Interviewer: The site on this GNAT-family acetyltransferase from an unclassified Geomicrobium mixes greasy side chains, acidic groups and exposed backbone. How can a nanobody cover the first without leaving the others short of water or hydrogen-bond partners? Both chains are numbered sequentially, with no antibody scheme.

The target is: MVLLSLADPDQGKIQTYGASGYVYVLERGGAIVGVYVLMAQADNQVEVMNVAVDERFQGQGLGTQLVKHAIAEARRMKFAQIMIKTGSTGVAQLYVYQKCGFRMAHIVHDHFINEYEQPIFENGIQLRDQVVLVQSL

The starting nanobody is: QVQLVESGGGLVQAGGSLRLSCTASGRTAGLNAMAWFRQAPGKEREFLATVYLGSGKTYYMDSVKGRFTISRDKGKNTVYLQMDSLKPEDTAVYYCTALDSTLGNTMYWGQGTQVTVSS

Predicted complex (target, then binder):
Amino acid sequence: MVLLSLADPDQGKIQTYGASGYVYVLERGGAIVGVYVLMAQADNQVEVMNVAVDERFQGQGLGTQLVKHAIAEARRMKFAQIMIKTGSTGVAQLYVYQKCGFRMAHIVHDHFINEYEQPIFENGIQLRDQVVLVQSL
Amino acid sequence: QVQLVESGGGLVQAGGSLRLSCTASGRTAGLNAMAWFRQAPGKEREFLATVYLGSGKTYYMDSVKGRFTISRDKGKNTVYLQMDSLKPEDTAVYYCTALDSTLGNTMYWGQGTQVTVSS
Repeated sequence: MVLLSLADPDQGKIQTYGASGYVYVLERGGAIVGVYVLMAQADNQVEVMNVAVDERFQGQGLGTQLVKHAIAEARRMKFAQIMIKTGSTGVAQLYVYQKCGFRMAHIVHDHFINEYEQPIFENGIQLRDQVVLVQSL
Repeated sequence: QVQLVESGGGLVQAGGSLRLSCTASGRTAGLNAMAWFRQAPGKEREFLATVYLGSGKTYYMDSVKGRFTISRDKGKNTVYLQMDSLKPEDTAVYYCTALDSTLGNTMYWGQGTQVTVSS
């Protein structure tokens, strides 16, 4: 397990666990408050998955810092491209990812209809489509 | 908005087995993964295994691969950790976590369940 610093060290330290994917956890005062996963793909691409922040620590910019850390880590590991996916109704996520240098590449129509047993609603809008965003490294 | 309840912990002799369970309730529609962590006294909390709820794919840390198995009930938001060939160093509080990286990018934790492996 290797400790990695965020750009702002007051936000905590990131630990990584080597596995089939790379699990990164953000620790703060001995507690895990954030996570993301890097999953290697074909053609020297990597996907950022499972970006999440502990419910109690929402609204503090930690999600953005995790995404920025994932980009830097993917570059250090010499991947050619990084990818992230989110629901088309995810306005906050789309804003954050584009601010972090991602660009929209593909829409997967009806992803959440086909892959989920129950309809999902976000702010009164049924979530249907998945947006795939990419960034060259 | 999501509550996680772990169960199945207890005292077991080295070489024995335990099966932990974790059930998610509340606003679970956006959950896409569930995982197990553990924390031994005086040590940092460590990742053990995860399962993706859509695909069913599983991932394990090397330290538990071959001894621990994560699984899920289809149609329920329940995951299990089958722990075999237990060793005294497996003594820890075991925590369930659930990830909603679909709707809110939110991580939820259970309260933990104690596993004690006696020599």

Designer: It approaches with its CDR loops and part of its framework. Every structure and binding effect here comes from computation, and none is measured. Each mutant is compared with the baseline, the best design up to that point.

Interviewer: Would you expect Tyr52Val, in the binder's CDR2, to loosen its hold?

Designer: Yes, the predicted hold loosens, so we keep tyrosine. It rests against the target's Met49 and Asn50 and hydrogen-bonds to the latter. Valine makes no lasting contact, probably because it is too short, and its side chain cannot hydrogen-bond.

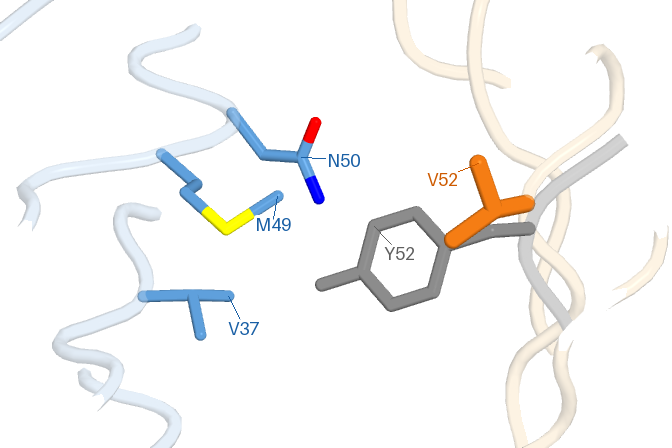
Tyr52Val near target Val37, Met49 and Asn50, with the old side chain gray, the new one orange and target residues blue. Here and below, any dashes link polar atoms that lie close in one sampled model; the text follows the consensus of the predictions, so the two can differ.

Interviewer: Is Tyr59Phe, also in CDR2, worth pursuing?

Designer: Not for binding, which is predicted to be about unchanged, so tyrosine stays. Phenylalanine keeps the contact with the target's Met39 and also meets its Tyr17. The hydroxyl appears dispensable.

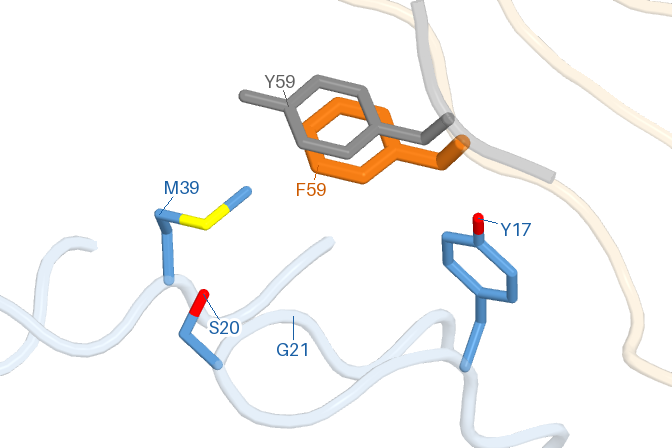
Tyr59Phe beside target Tyr17 and Met39.

Interviewer: How should Asn105His, in CDR3, rank against the baseline?

Designer: Roughly level in predicted binding, and we leave it behind. Histidine keeps the backbone hydrogen bonds to target Val53 and Gln58. It gives up asparagine's bonds to the target's Val51 backbone and Gln93, and binder Leu103 loses its bond to Gln93 too. The ring lies against Gln93 instead, which may compensate.

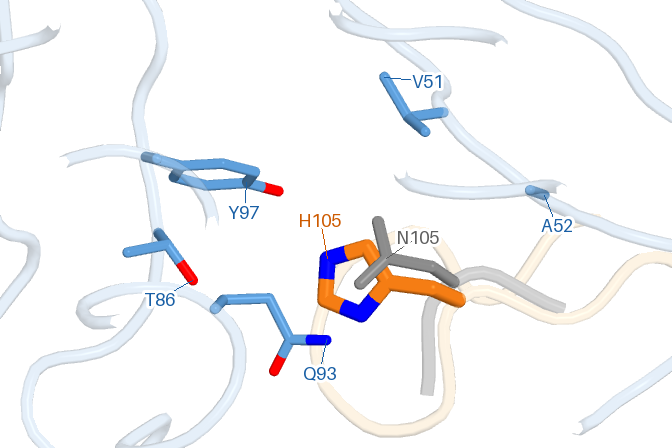
Asn105His among target Val51, Ala52, Gln93 and Tyr97.

Interviewer: Does Gly54Ala, in CDR2, bind more tightly than the baseline?

Designer: Yes, more tightly in the prediction, and it becomes the baseline. Glycine has no stable contact, whereas alanine's methyl reaches Glu115 on a target helix. Alanine also restricts backbone motion, which may steady the loop. The gain comes even though binder Met61 loses touch with target Tyr17.

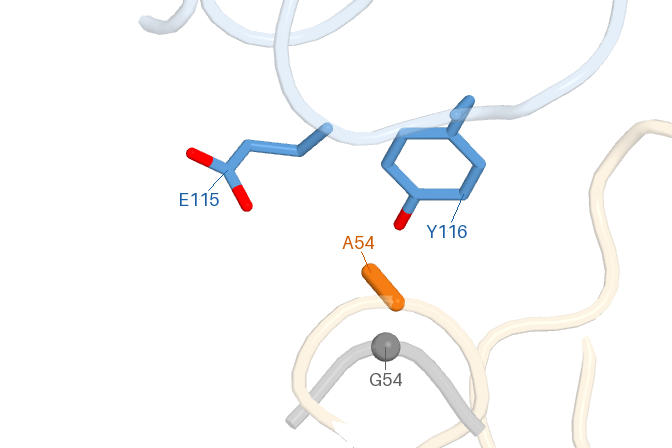
Gly54Ala near target Glu115 and Tyr116.

Interviewer: Would you expect Asn105Asp/Tyr108Thr, both in CDR3, to loosen the hold?

Designer: Yes, the modelled hold is looser, and we drop the pair. Aspartate lacks asparagine's donor group. It loses the hydrogen bonds to target Val51 and Gln93 while finding one to target Tyr97. Threonine only grazes target Glu55, where tyrosine makes full contact, and binder Thr106 loses its bond to target Gln58. Either change could be responsible.

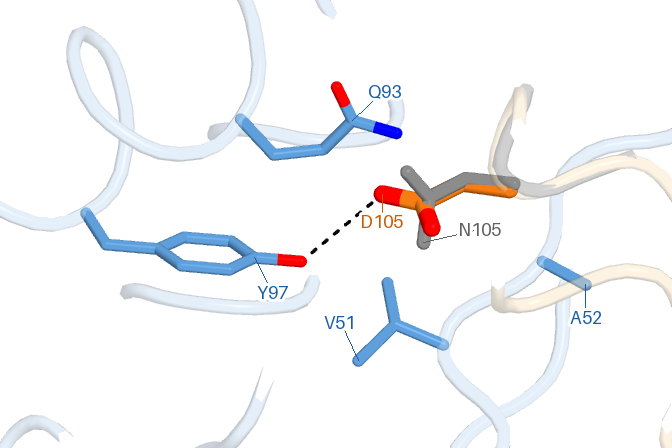
Asn105Asp with target Val51, Gln93 and Tyr97.

Interviewer: Is Tyr52Glu/Ser101Thr, spanning CDR2 and CDR3, worth pursuing?

Designer: Yes, it is predicted to bind better, and both changes enter the baseline. The contacts offer no clear reason. Glutamate surrenders tyrosine's interactions with target Asn50 and hardly reaches target Met49, while threonine sits against Asn50 as serine does. Binder Glu44 and Thr102 gain contact with target Lys13 and Ile120 respectively, but hydrogen bonds to target Gln93 and Gln58 disappear. Neither change can take the credit alone, though tyrosine is evidently replaceable in this combination.

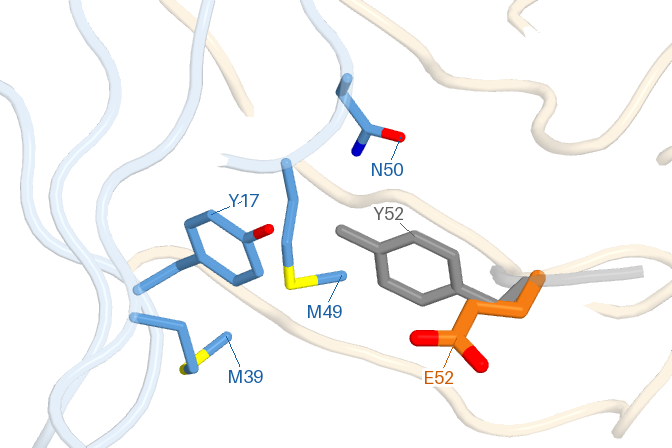
Tyr52Glu near target Met49 and Asn50.

Interviewer: Where does Tyr59Glu rank?

Designer: Below the baseline in computed binding, so tyrosine remains. The ring now spans target Tyr17 and Met39, and glutamate keeps only Tyr17. Binder Thr102 also slips off target Ile120. A carboxylate is probably a poor substitute for an aromatic face against these largely nonpolar neighbours.

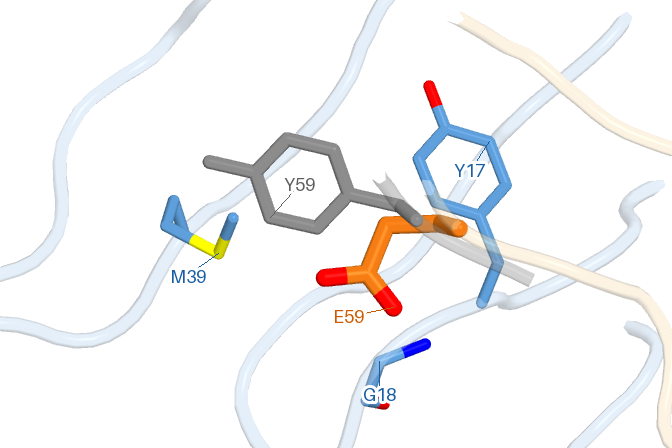
Tyr59Glu beside target Tyr17, Gly18 and Met39.

Interviewer: Does Ala54Ile/Thr101Ser bind more tightly?

Designer: No, about as tightly by prediction, so the baseline stands. Isoleucine touches target Tyr116 as well as Glu115, and serine still meets target Asn50. Elsewhere, hydrogen bonds to target Gln58 and Asp54 appear while contacts with its Lys13, Val33 and Ile120 fade. The changes may each be neutral or may offset one another.

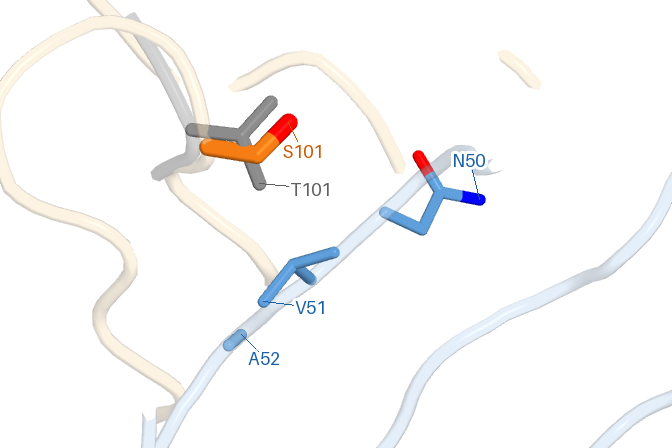
Thr101Ser near target Asn50, Val51 and Ala52.

Interviewer: Would you expect Met107Tyr, in CDR3, to loosen the hold?

Designer: Yes, the predicted loss is large, and methionine stays. It nestles against the target's strand from Ile32 to Val35, plus its Ala52 and Asp54. Tyrosine keeps the backbone bonds to target Val53 and Glu55, but its side chain meets only Val35 and Ala52. Binder Leu99 also loses Val35, and binder Asn105 loses its bond to target Gln58. A flexible chain seems to fit this surface in a way that a broad, rigid ring cannot.

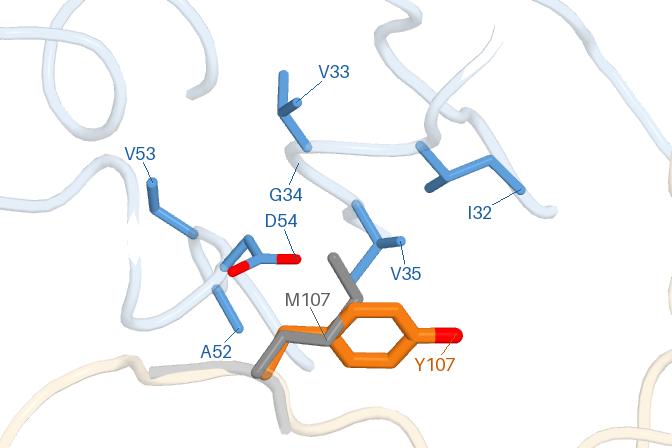
Met107Tyr against target Ile32 to Val35 and Ala52 to Asp54.

Interviewer: Is Ala54Asn worth pursuing?

Designer: Not for binding, since the prediction scarcely moves, and we keep alanine. Asparagine trades the contact with target Glu115 for contact and a hydrogen bond with target Tyr116. A new bond need not pay off, since the amide must give up water to form it.

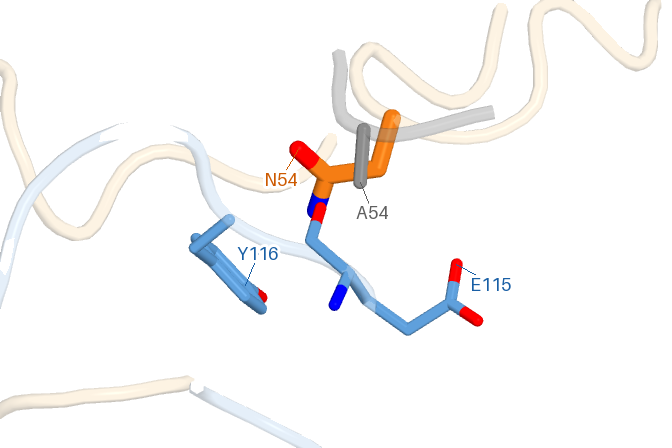
Ala54Asn beside target Glu115 and Tyr116.

Interviewer: How should Thr106Val, in CDR3, be ranked?

Designer: Level with the baseline in modelled binding, so threonine stays. The two side chains have similar shapes, and both lean on target Glu55. Threonine's hydroxyl has no steady target partner in this baseline, which may be why it isn't missed. Binder Glu44 loses contact with target Lys13 at no evident cost.

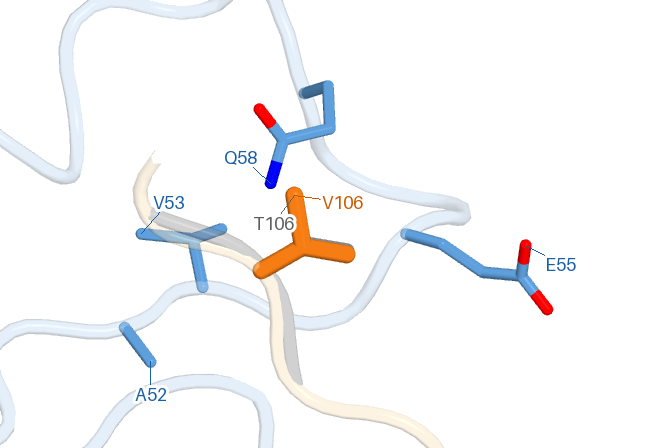
Thr106Val near target Glu55 and Gln58.

Interviewer: Does Tyr108Phe bind more tightly?

Designer: No, it is predicted to bind just as tightly, and we retain tyrosine. Either ring lies against target Glu55, suggesting that the ring supplies the contact and the hydroxyl adds little.

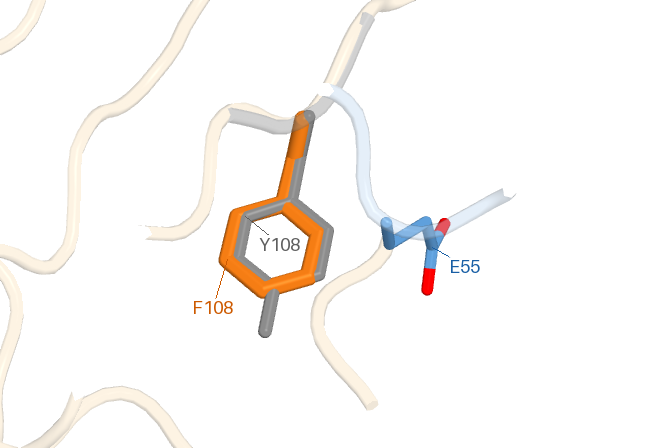
Tyr108Phe beside target Glu55.

Interviewer: Would you expect Asn105Phe/Thr106Arg to loosen the hold?

Designer: Yes, the computed hold is far looser, and both are discarded. Phenylalanine touches target Val51, Gln93 and Tyr97, but cannot supply asparagine's hydrogen bond to the Val51 backbone. Arginine leaves target Glu55 for Gln58, forming no salt bridge. Two bulky neighbours may crowd this stretch of CDR3, but we can't divide the blame.

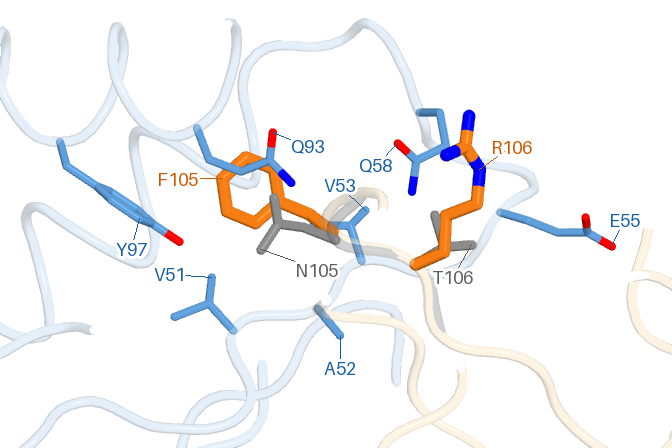
Asn105Phe/Thr106Arg among target Val51, Glu55, Gln58, Gln93 and Tyr97.

Interviewer: Is Tyr59Asp/Tyr108Arg worth pursuing?

Designer: No, it is predicted to bind worse, so the baseline stands. Arginine forms a salt bridge with target Glu55, but aspartate loses target Met39, and binder Met107 pulls away from target Ile32 and Val33. The aspartate echoes the glutamate at binder position 59, although this pair can't tell us whether arginine alone helps or hurts.

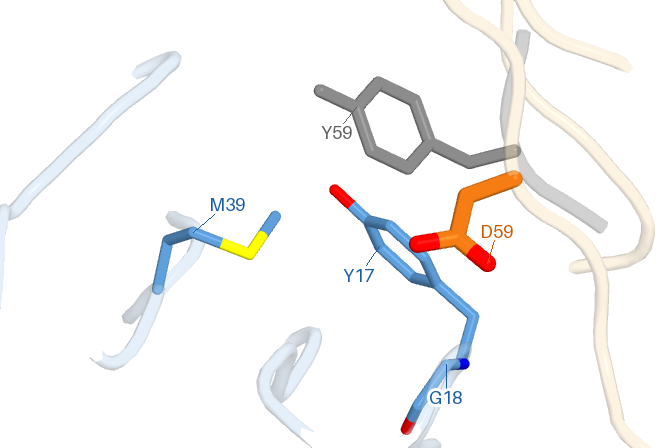
Tyr59Asp near target Tyr17, Gly18 and Met39.

Interviewer: How should Thr101Val/Tyr108Thr rank?

Designer: Below the baseline in predicted binding, so we take neither. Valine leaves target Asn50 and only brushes target Gln93, Phe112 and Tyr116, while the new threonine hardly meets target Glu55. Binder Thr102 swaps target Phe112 and Ile120 for Glu122, suggesting that the loop shifts. Both mutants containing Tyr108Thr fare worse, which casts suspicion on it without isolating it.

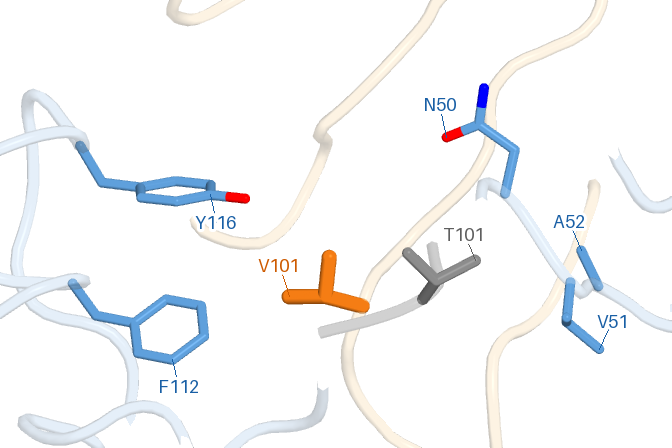
Thr101Val with target Asn50, Phe112 and Tyr116.

Interviewer: Does Asn105Gly bind more tightly?

Designer: No, less tightly in the prediction, and asparagine stays. Glycine keeps the backbone pairing with target Val53 but loses the bonds to target Val51 and Gln58. Histidine is tolerated without the Val51 bond, so the likelier costs are an emptied space, a floppier loop and the lost Gln58 bond.

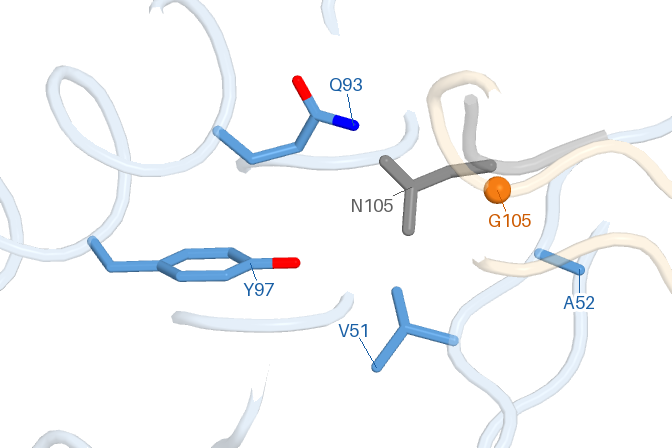
Asn105Gly near target Val51, Ala52, Gln93 and Tyr97.

Interviewer: Would you expect Thr102Ile, in CDR3, to loosen the hold?

Designer: No, it is predicted to tighten it, and it joins the baseline. Threonine touches target Phe112 and Ile120 and hydrogen-bonds to target Tyr116. Isoleucine gives up that bond and sits against all of them. Burying more hydrocarbon in this greasy patch probably outweighs the lost polar interaction.

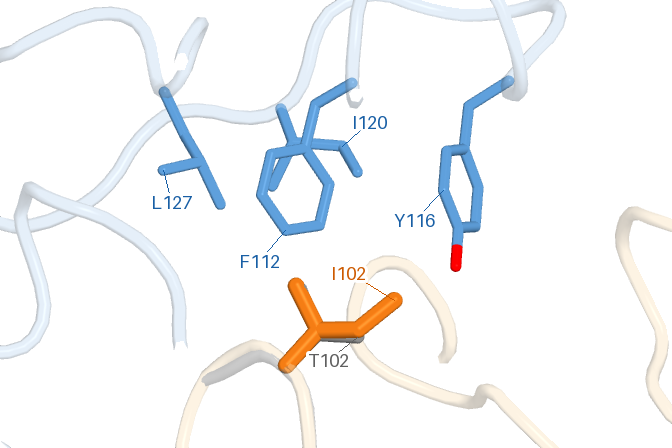
Thr102Ile among target Phe112, Tyr116, Ile120 and Leu127.

Interviewer: Which design comes out best overall?

Designer: The one carrying Tyr52Glu/Gly54Ala/Ser101Thr/Thr102Ile. It is predicted to bind far better than the starting nanobody, and its interface is modelled with confidence.

Its sequence is: QVQLVESGGGLVQAGGSLRLSCTASGRTAGLNAMAWFRQAPGKEREFLATVELASGKTYYMDSVKGRFTISRDKGKNTVYLQMDSLKPEDTAVYYCTALDTILGNTMYWGQGTQVTVSS

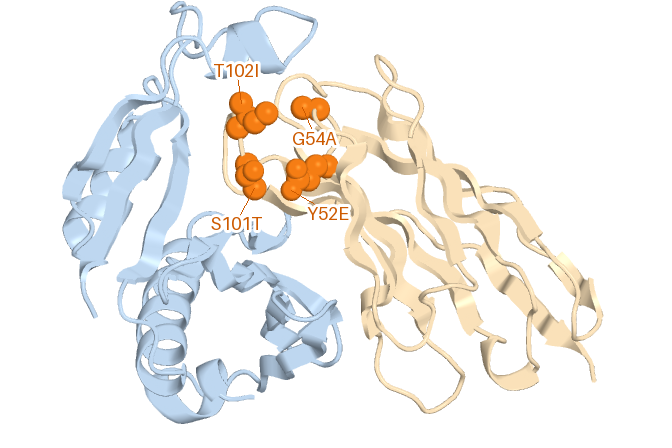
The whole final complex, with the target pale blue, the binder pale orange and side chains that differ from the start as orange spheres.

Interviewer: So what does this target want from a binder?

Designer: The predictions favor a CDR3 that pairs its backbone with target Val53 and Glu55 and matches its side chains to the surface around them. Binder position 107 suits flexible methionine over the target's Ile32 to Val35, and position 102 suits hydrophobic isoleucine against target Phe112, Tyr116 and Ile120. Position 105 does best with asparagine or histidine, polar side chains that reach target Gln93. Aromatic rings serve well at binder position 59, against target Tyr17 and Met39, and at 108, against target Glu55, with or without a hydroxyl.

At binder position 54, alanine beats glycine, and larger residues show no further gain. Threonine or valine will do at 106, while Glu52 and Thr101 are supported as a pair. The binder's framework completes the interface, with Phe37, Arg45 and Trp109 on target Ile32 and Phe47 on target Tyr17 and Val23.

On the binder, the predictions argue against tyrosine at 107, glycine at 105, valine at 52, an acid at 59 and bulky residues at 105 and 106 together. They also caution against trusting a new hydrogen bond or salt bridge without checking which contacts are lost alongside it.